# Mutating a nanobody against a death-on-curing family toxin

The target is a type II toxin-antitoxin system death-on-curing family toxin from Nocardia cyriacigeorgica.

Target sequence: MINSVVLGGSAEIRDAGLLAAAATRPDAVLAGQDAYPTIEEKAAAVLHSVVRTRPFVRGNKATGWIACRMMLRCQKKRPSLSTAEAYDLIDELVTVDMSVAELVAAMKITDG

Starting nanobody, numbered sequentially along the chain: EVQLVESGGGLVQAGGFLRLSCELRGSKLIFYAMAWFRQAPGKEREFVAGMDVNGNSEEFVKGRFTISRDNAKSTVYLQMSSLKPEDTAIYFCARGVVTGGWPSLSNYDYWGRGTQVTVSS

This is the structural model for those sequences.
């Protein structure tokens, strides 16, 4: 329900299949191994999917970012970016085909 | 579109210095690891220097080559000093993320066309 909070009302799902795919991507398995073994990679994978596949009618950027931060926070981690830097990172992700690995590094994730 | 544009190469005498520049266009420098590689004729491309998103750097030619960046100009530099004829090569700039060791070519998803550095004795 993060999207409903972002929009100040009801969630506006554009594609339920893409939403389900984004939610399950962190648990993807490749060759018998987790594709995203760390919480950093799992959170980045959700952010990447929501921003790039746009499962919501609107609020995809904010929803993706908040979901990513909440996943990290559950493991007492956070991106060490200012609000302006986070905005620039999301803009980069939209305009350039960033990999999940590049996204993890760019978030400068730290304990706390 | 993402482009890396190297400049600053040329002919220099041994013992001299050069500063190479690499401008990143169509992408924001602050979010990526940046690296310099070189390739002499008949040799494999080898890692020279790199800098990650946190500003941590690694220089394979220690004491002579220094990597730096200017985020405002979207530019990475390679300061080369005490040049030797064996430094003669085409120097390439690359953008990516370091997931293994710096020399792994799979780290880098964009490459420049290179700039020639020739050091005469």
């Amino acid at each position: 329900m993060i999207n409903s909070v972002v929009l100040g009302g009801s969630a506006e799902i554009r594609d339920a299949g893409l939403l389900a795919a984004a939610a399950t991507r962190p648990d993807a398995v490749l060759a018998g191994q987790d594709a995203y073994p760390t919480i950093e990679e799992k959170a980045a994978a959700v952010l990447h999917s929501v921003v790039r596949t746009r499962p919501f009618v609107r609020g995809n950027k904010a929803t993706g970012w908040i979901a990513c931060r909440m996943m990290l926070r559950c493991q007492k981690k956070r991106p060490s970016l200012s609000t302006a830097e986070a905005y620039d990172l999301i803009d980069e992700l939209v305009t350039v085909d960033m990999s999940v690995a590049e996204l993890v590094a760019a978030m400068k994730i730290t304990d706390g | 579109e993402v482009q890396l544009v190297e400049s600053g190469g040329g002919l220099v005498q041994a013992g001299g210095f050069l500063r190479l520049s690499c401008e990143l266009r169509g992408s924001k420098l602050i979010f990526y690891a940046m690296a310099w590689f070189r390739q002499a004729p008949g040799k494999e491309r080898e890692f020279v220097a790199g800098m990650d998103v946190n500003g941590n750097s690694e220089e394979f030619v220690k004491g002579r080559f220094t990597i730096s960046r200017d985020n405002a100009k979207s530019t990475v530099y390679l300061q080369m000093s005490s040049l030797k004829p064996e430094d003669t090569a085409i120097y390439f700039c690359a953008r990516g993320v370091v997931t293994g060791g710096w020399p792994s070519l799979s780290n880098y998803d964009y490459w420049g066309r290179g700039t020639q550095v020739t050091v005469s004795s």

Every structure and outcome here is a computed prediction, with no laboratory measurement behind it.

## K28R and F31M

Q: Are K28R and F31M predicted to help binding, hinder it, or neither?

A: They hinder it greatly, and the starting design remains the incumbent. In the binder's CDR1, Lys28 forms a salt bridge with target Asp91, while Phe31 rests against target Asp88, Leu89, Glu92 and Ala106. The mutant has no reliable pose. Arginine keeps the charge, so losing the flat ring is the likelier cause.

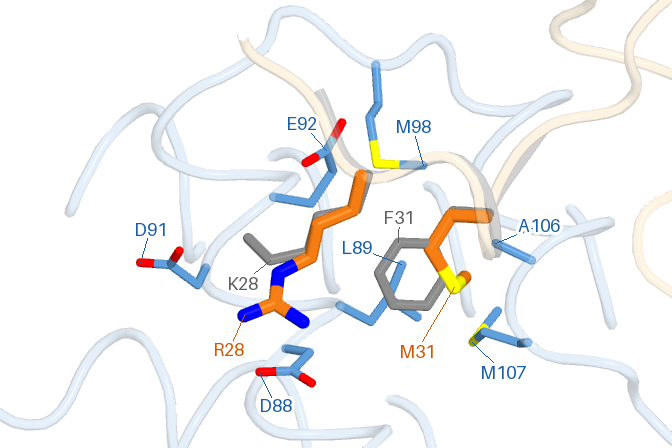
F31M and K28R overlaid on the earlier pose near target Asp88, Leu89, Asp91 and Glu92, with old side chains gray, new ones orange and target residues blue. Each close-up shows one of several predicted models, with close polar atoms joined by dashes; the text counts only contacts that most of the models share.

## N54D and V97W

Q: Is predicted binding impaired by N54D and V97W?

A: Yes, severely. The binder's Asn54 in CDR2 only grazes target Lys108, whereas Val97 in CDR3 sits against target Ala101 and Glu102. The mutant cannot be placed confidently. Tryptophan may be too bulky for that helix surface, though its effect is not isolated.

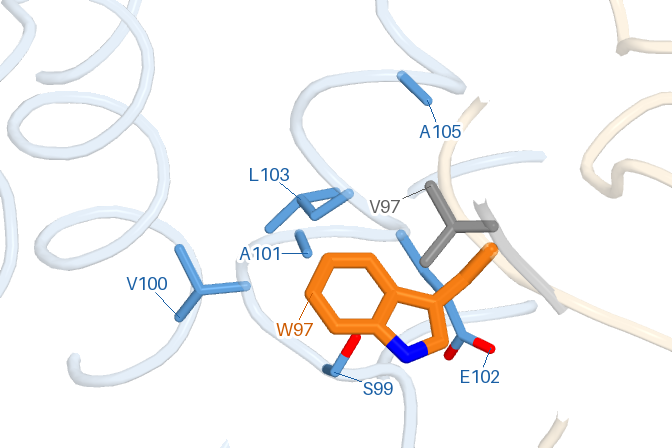
V97W overlaid on the earlier pose near target Ala101, Glu102 and Ala105.

## Y32L and D109H

Q: How does the Y32L, D109H mutant compare with the incumbent in predicted affinity?

A: It falls far short. The binder's Tyr32 in CDR1 hydrogen-bonds to target Glu92 and lies against target Met98 and Glu102. The mutant's pose is uncertain. Replacing CDR3's Asp109 could ease repulsion from target Glu102, but losing tyrosine's ring and hydroxyl probably costs more.

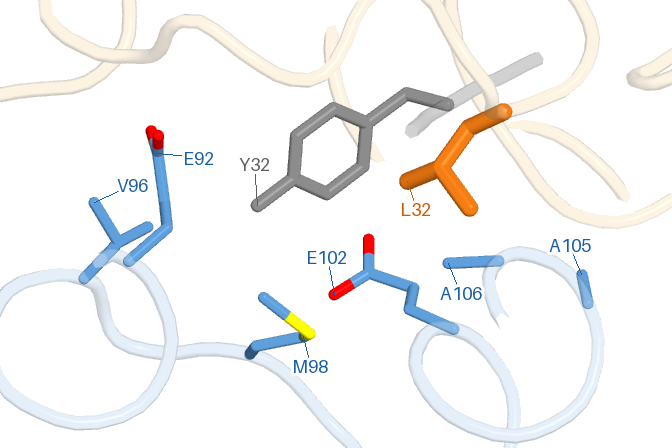
Y32L near target Glu92, Met98 and Glu102.

## G26D and V97F

Q: What consequence do G26D and V97F have for predicted binding?

A: It becomes much weaker, with no dependable pose. The binder's Gly26 in CDR1 just brushes target Val96, an unpromising neighbor for a charge. Phenylalanine at binder position 97, like tryptophan, may crowd target Ala101 and Glu102.

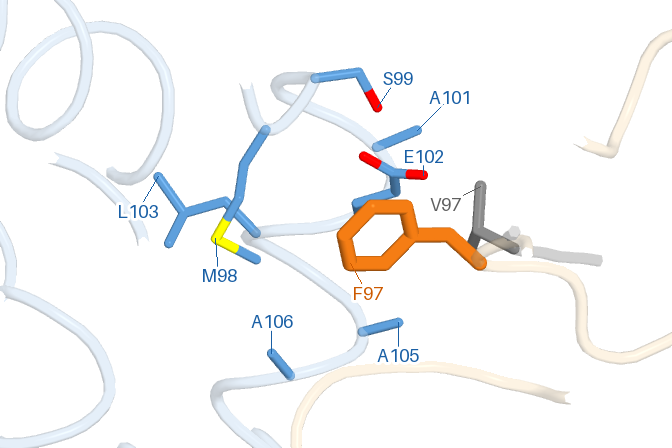
V97F overlaid on the earlier pose near target Ala101, Glu102 and Ala105.

## S27N and F31Q

Q: What is the predicted verdict on S27N and F31Q: a help, a hindrance, or neither?

A: A major hindrance. The binder's Ser27 in CDR1 hydrogen-bonds to target Glu92, and the mutant's placement is too uncertain to show whether asparagine does likewise. Polar glutamine is probably a poor substitute for the binder's Phe31 against target Leu89 and Ala106.

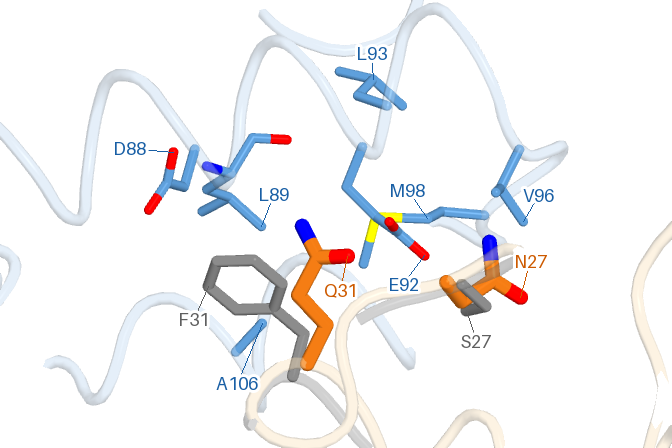
F31Q and S27N overlaid on the earlier pose near target Leu89, Glu92 and Ala106.

## S27E and F31I

Q: Do S27E and F31I impair modelled binding?

A: Yes, badly, and no convincing pose emerges. Glutamate at binder position 27 replaces a hydrogen-bond donor with a charge that could repel target Glu92. Isoleucine keeps binder position 31 hydrophobic but lacks the ring's broad face. Either mutation could be responsible.

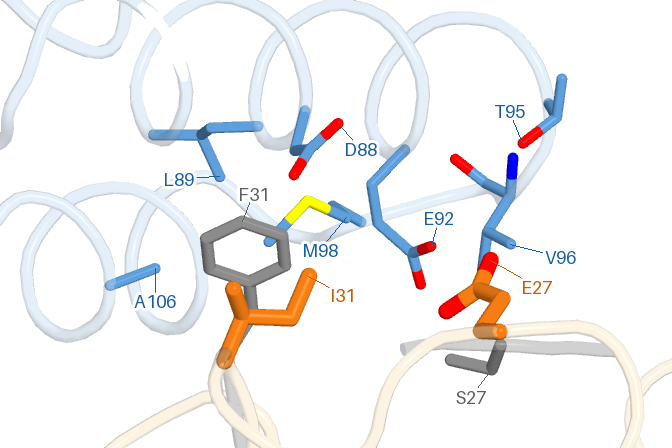
F31I and S27E overlaid on the earlier pose near target Leu89, Glu92 and Ala106.

## F31L and G96D

Q: How does the computed affinity of the F31L, G96D mutant compare with the incumbent's?

A: It is far lower, and the pose is unresolved. The binder's Gly96 in CDR3 skims target Glu102, so aspartate would bring like charges together. Leucine may also cover target Leu89 and Ala106 less well than phenylalanine does.

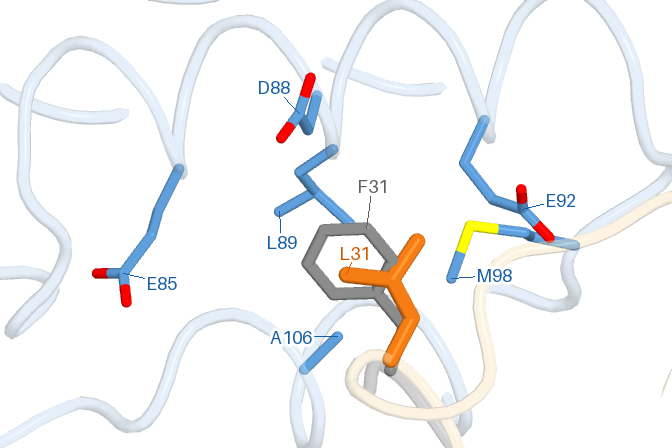
F31L overlaid on the earlier pose near target Asp88, Leu89, Glu92 and Ala106.

## G26P and Y32V

Q: What do G26P and Y32V do to predicted binding?

A: They weaken it sharply, leaving no trustworthy pose. Proline restricts the binder's backbone near target Val96. Valine cannot reproduce tyrosine's hydrogen bond to target Glu92 and may be too short to reach target Met98.

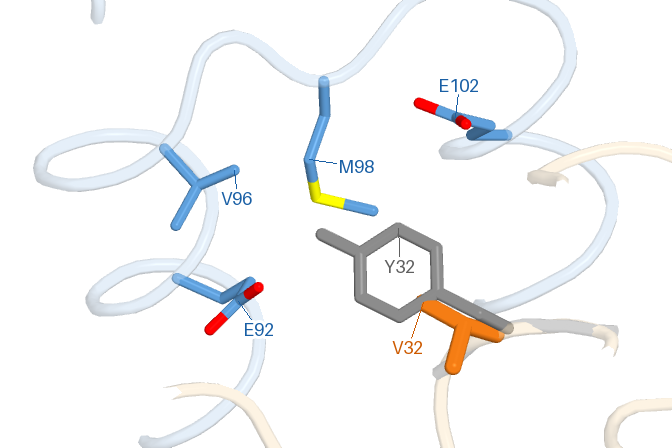
Y32V overlaid on the earlier pose near target Glu92, Met98 and Glu102.

## K28R and T99I

Q: Are K28R and T99I a help, a hindrance, or neither for predicted binding?

A: A help, and this mutant becomes the incumbent. Where the binder's Lys28 forms a salt bridge only with target Asp91, Arg28 bridges both Asp91 and Glu92. It keeps the backbone hydrogen bond to target Glu92 but stops packing against Asp88. In CDR3, Ile99 grazes target Ala101 just as threonine does.

Arginine's broad charged group plausibly explains the gain, although T99I may contribute. This also points to F31M as the problem in the first mutant.

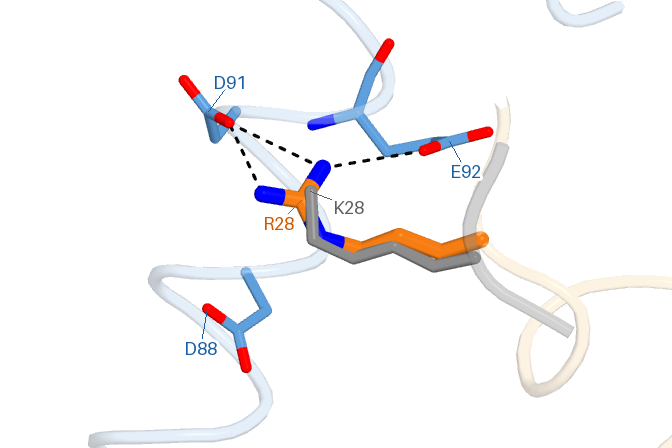
K28R near target Asp88, Asp91 and Glu92.

## Y32S and G96R

Q: Is binding expected to suffer from Y32S and G96R?

A: Yes, heavily, and the mutant has no settled pose. Serine retains a hydroxyl but lacks tyrosine's reach toward target Glu92 and its ring against Met98. Arginine might complement target Glu102, yet binder position 96 may have little room for a side chain.

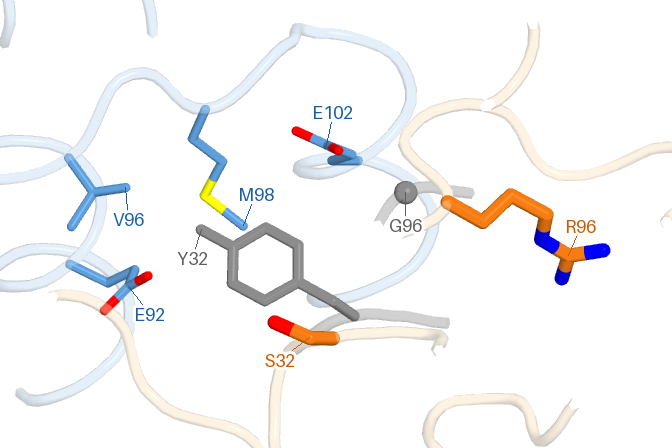
Y32S and G96R overlaid on the earlier pose near target Glu92, Met98 and Glu102.

## R28K and I99G

Q: How does the R28K, I99G mutant stand against the incumbent in predicted affinity?

A: It falls well below. The binder's Lys28 resumes its original contacts, giving up the salt bridge to target Glu92. Gly99 has no lasting contact with the target, and the binder's Ser27 stops packing against target Val96. The result fits a preference for arginine, though glycine may also loosen CDR3.

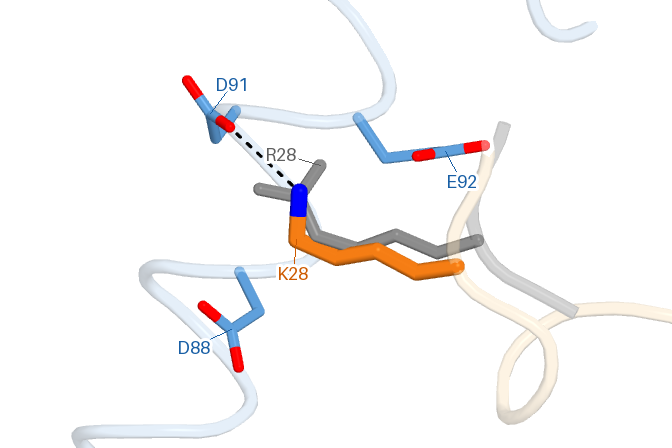
R28K near target Asp88, Asp91 and Glu92.

## V97A and D109A

Q: What consequence do V97A and D109A have for modelled binding?

A: It becomes stronger, making this the new incumbent. The binder's Ala97 still nestles against target Ala101 and Glu102, while Ala109 makes no steady contact and removes a negative charge near target Glu102. Elsewhere, the binder's Tyr110 gains packing and a hydrogen bond with target Asp97, and Arg28 hydrogen-bonds to the backbone of target Asp88. Binder Ser27 loses its hydrogen bond to target Glu92.

Less bulk and less repulsion may let CDR3 settle better, but neither mutation can be credited alone.

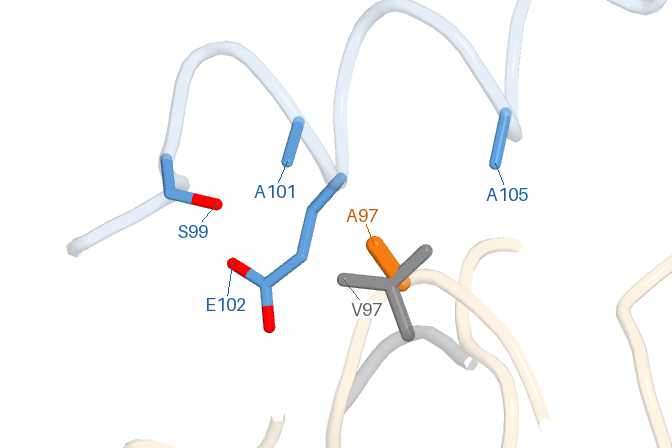
V97A near target Ala101, Glu102 and Ala105.

## G101S and P103S

Q: Do G101S and P103S help predicted binding, hinder it, or neither?

A: They help, and both carry forward in the new incumbent. Neither CDR3 position touches the target consistently, before or after, so contacts do not explain the gain. An effect on loop shape is possible.

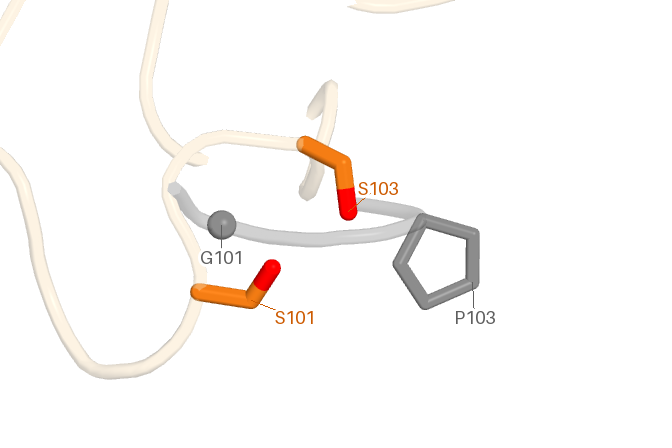
G101S and P103S, with no target residue close enough to be drawn.

## G26M and A97N

Q: Is computed binding impaired by G26M and A97N?

A: Yes, greatly. The binder's Met26 only brushes target Val96, as glycine does, and Asn97 keeps alanine's contacts with target Ala101 and Glu102. The contacts leave the drop unexplained. A larger polar group may fit poorly at binder position 97, or CDR1 may need glycine's flexibility.

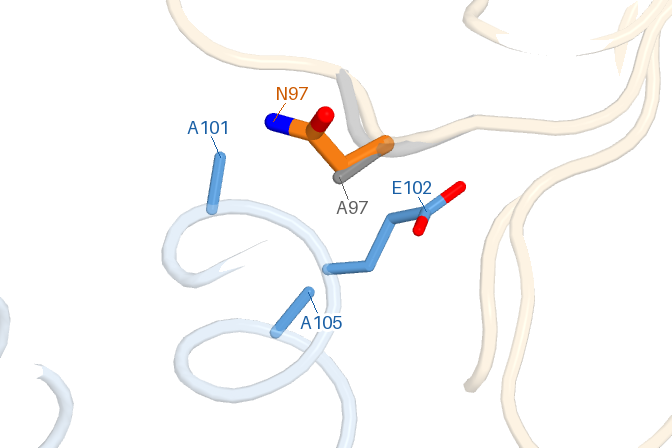
A97N near target Ala101, Glu102 and Ala105.

## R28E and A97G

Q: How does the R28E, A97G mutant compare with the incumbent in expected affinity?

A: It falls far short and cannot be positioned reliably. Replacing the binder's Arg28 with glutamate reverses the charge facing target Asp91 and Glu92, probably turning attraction into repulsion. A97G also removes the methyl group beside target Ala101 and Glu102.

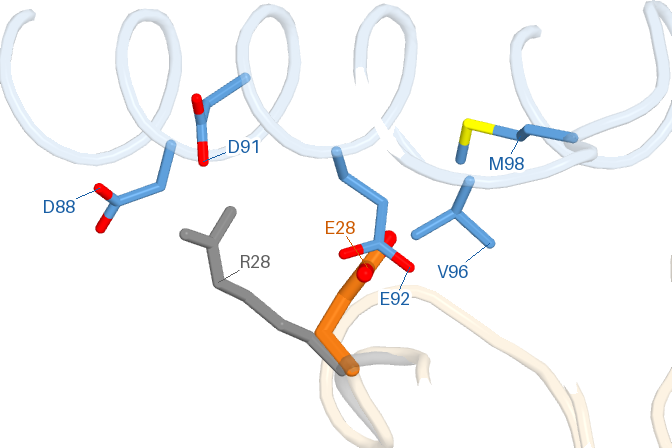
R28E overlaid on the earlier pose near target Asp88, Asp91 and Glu92.

## F31N and Y32R

Q: What follows for predicted binding from F31N and Y32R?

A: It becomes much weaker, with no credible pose. The binder loses both rings covering target Leu89, Glu92, Met98 and Ala106. Arginine could suit the nearby acids, but charge apparently cannot make up for the combined loss of packing.

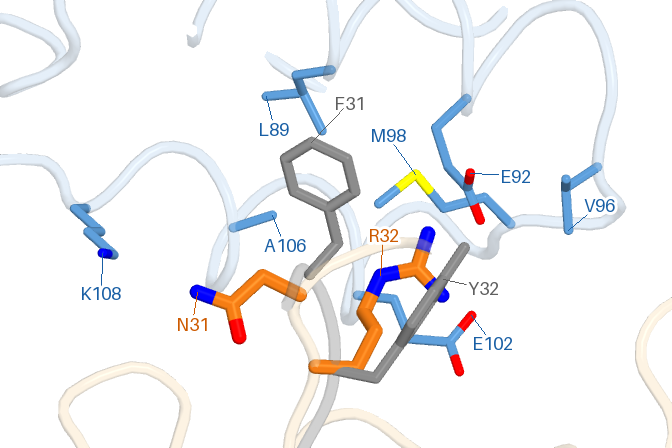
Y32R and F31N overlaid on the earlier pose near target Leu89, Glu92, Met98 and Ala106.

## S27T and Y110V

Q: What is the predicted verdict on S27T and Y110V: a help, a hindrance, or neither?

A: A hindrance, though a milder one than the earlier losses, and the incumbent stays. The binder's Thr27 hydrogen-bonds to target Glu92 in place of serine's packing against target Val96, which framework Val2 now touches. Binder Val110 loses tyrosine's packing and hydrogen bond with target Asp97, and binder Arg95 loses its hydrogen bond to that residue's backbone. The losses around target Asp97 probably outweigh the gains.

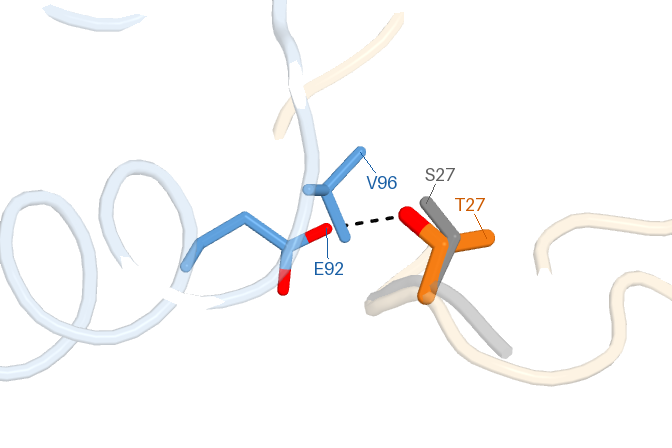
S27T near target Glu92 and Val96.

## The resulting design

The best design carries K28R, V97A, T99I, G101S, P103S and D109A. It is predicted to bind far better than the start, with a confidently modelled interface.

Final sequence: EVQLVESGGGLVQAGGFLRLSCELRGSRLIFYAMAWFRQAPGKEREFVAGMDVNGNSEEFVKGRFTISRDNAKSTVYLQMSSLKPEDTAIYFCARGAVIGSWSSLSNYAYWGRGTQVTVSS

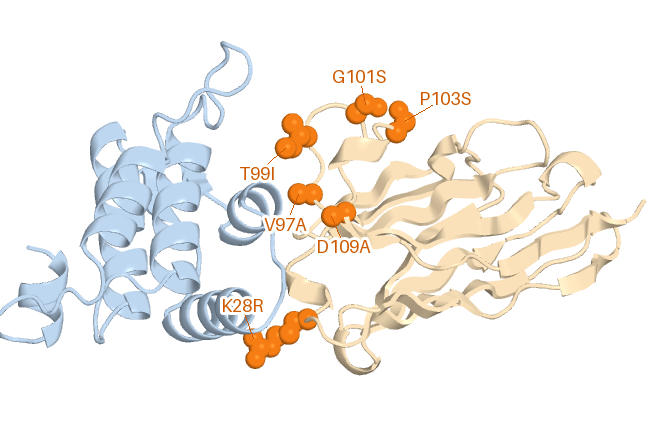
The final complex, with the target pale blue, the binder pale orange and side chains that differ from the start as orange spheres.

## What this target wants from a binder

The predictions favor positive charge facing the target's acidic helices, with aromatic packing alongside. In CDR1, Arg28 pairs with target Asp91 and Glu92. The binder's Phe31 covers target Leu89 and Ala106, while Tyr32 lies against target Met98 and hydrogen-bonds to Glu92. Every mutant replacing either ring fares much worse, although each carries a second mutation.

In CDR3, the predictions favor Arg95 for its salt bridge with target Glu102, a small nonpolar side chain at binder position 97, and Tyr110 against target Asp97. Neutral alanine appears to suit binder position 109. At the edges, binder Ser27 touches target Val96 and binder Val53 touches target Lys108. The binder's Ile99, Ser101 and Ser103 accompany gains that their contacts do not explain.

The predictions argue against acidic side chains near target Asp91, Glu92 and Glu102, bulky or polar residues at binder position 97, and replacing the binder's Gly26 or Gly96. Because the mutations come in pairs, these single-position preferences remain inferences.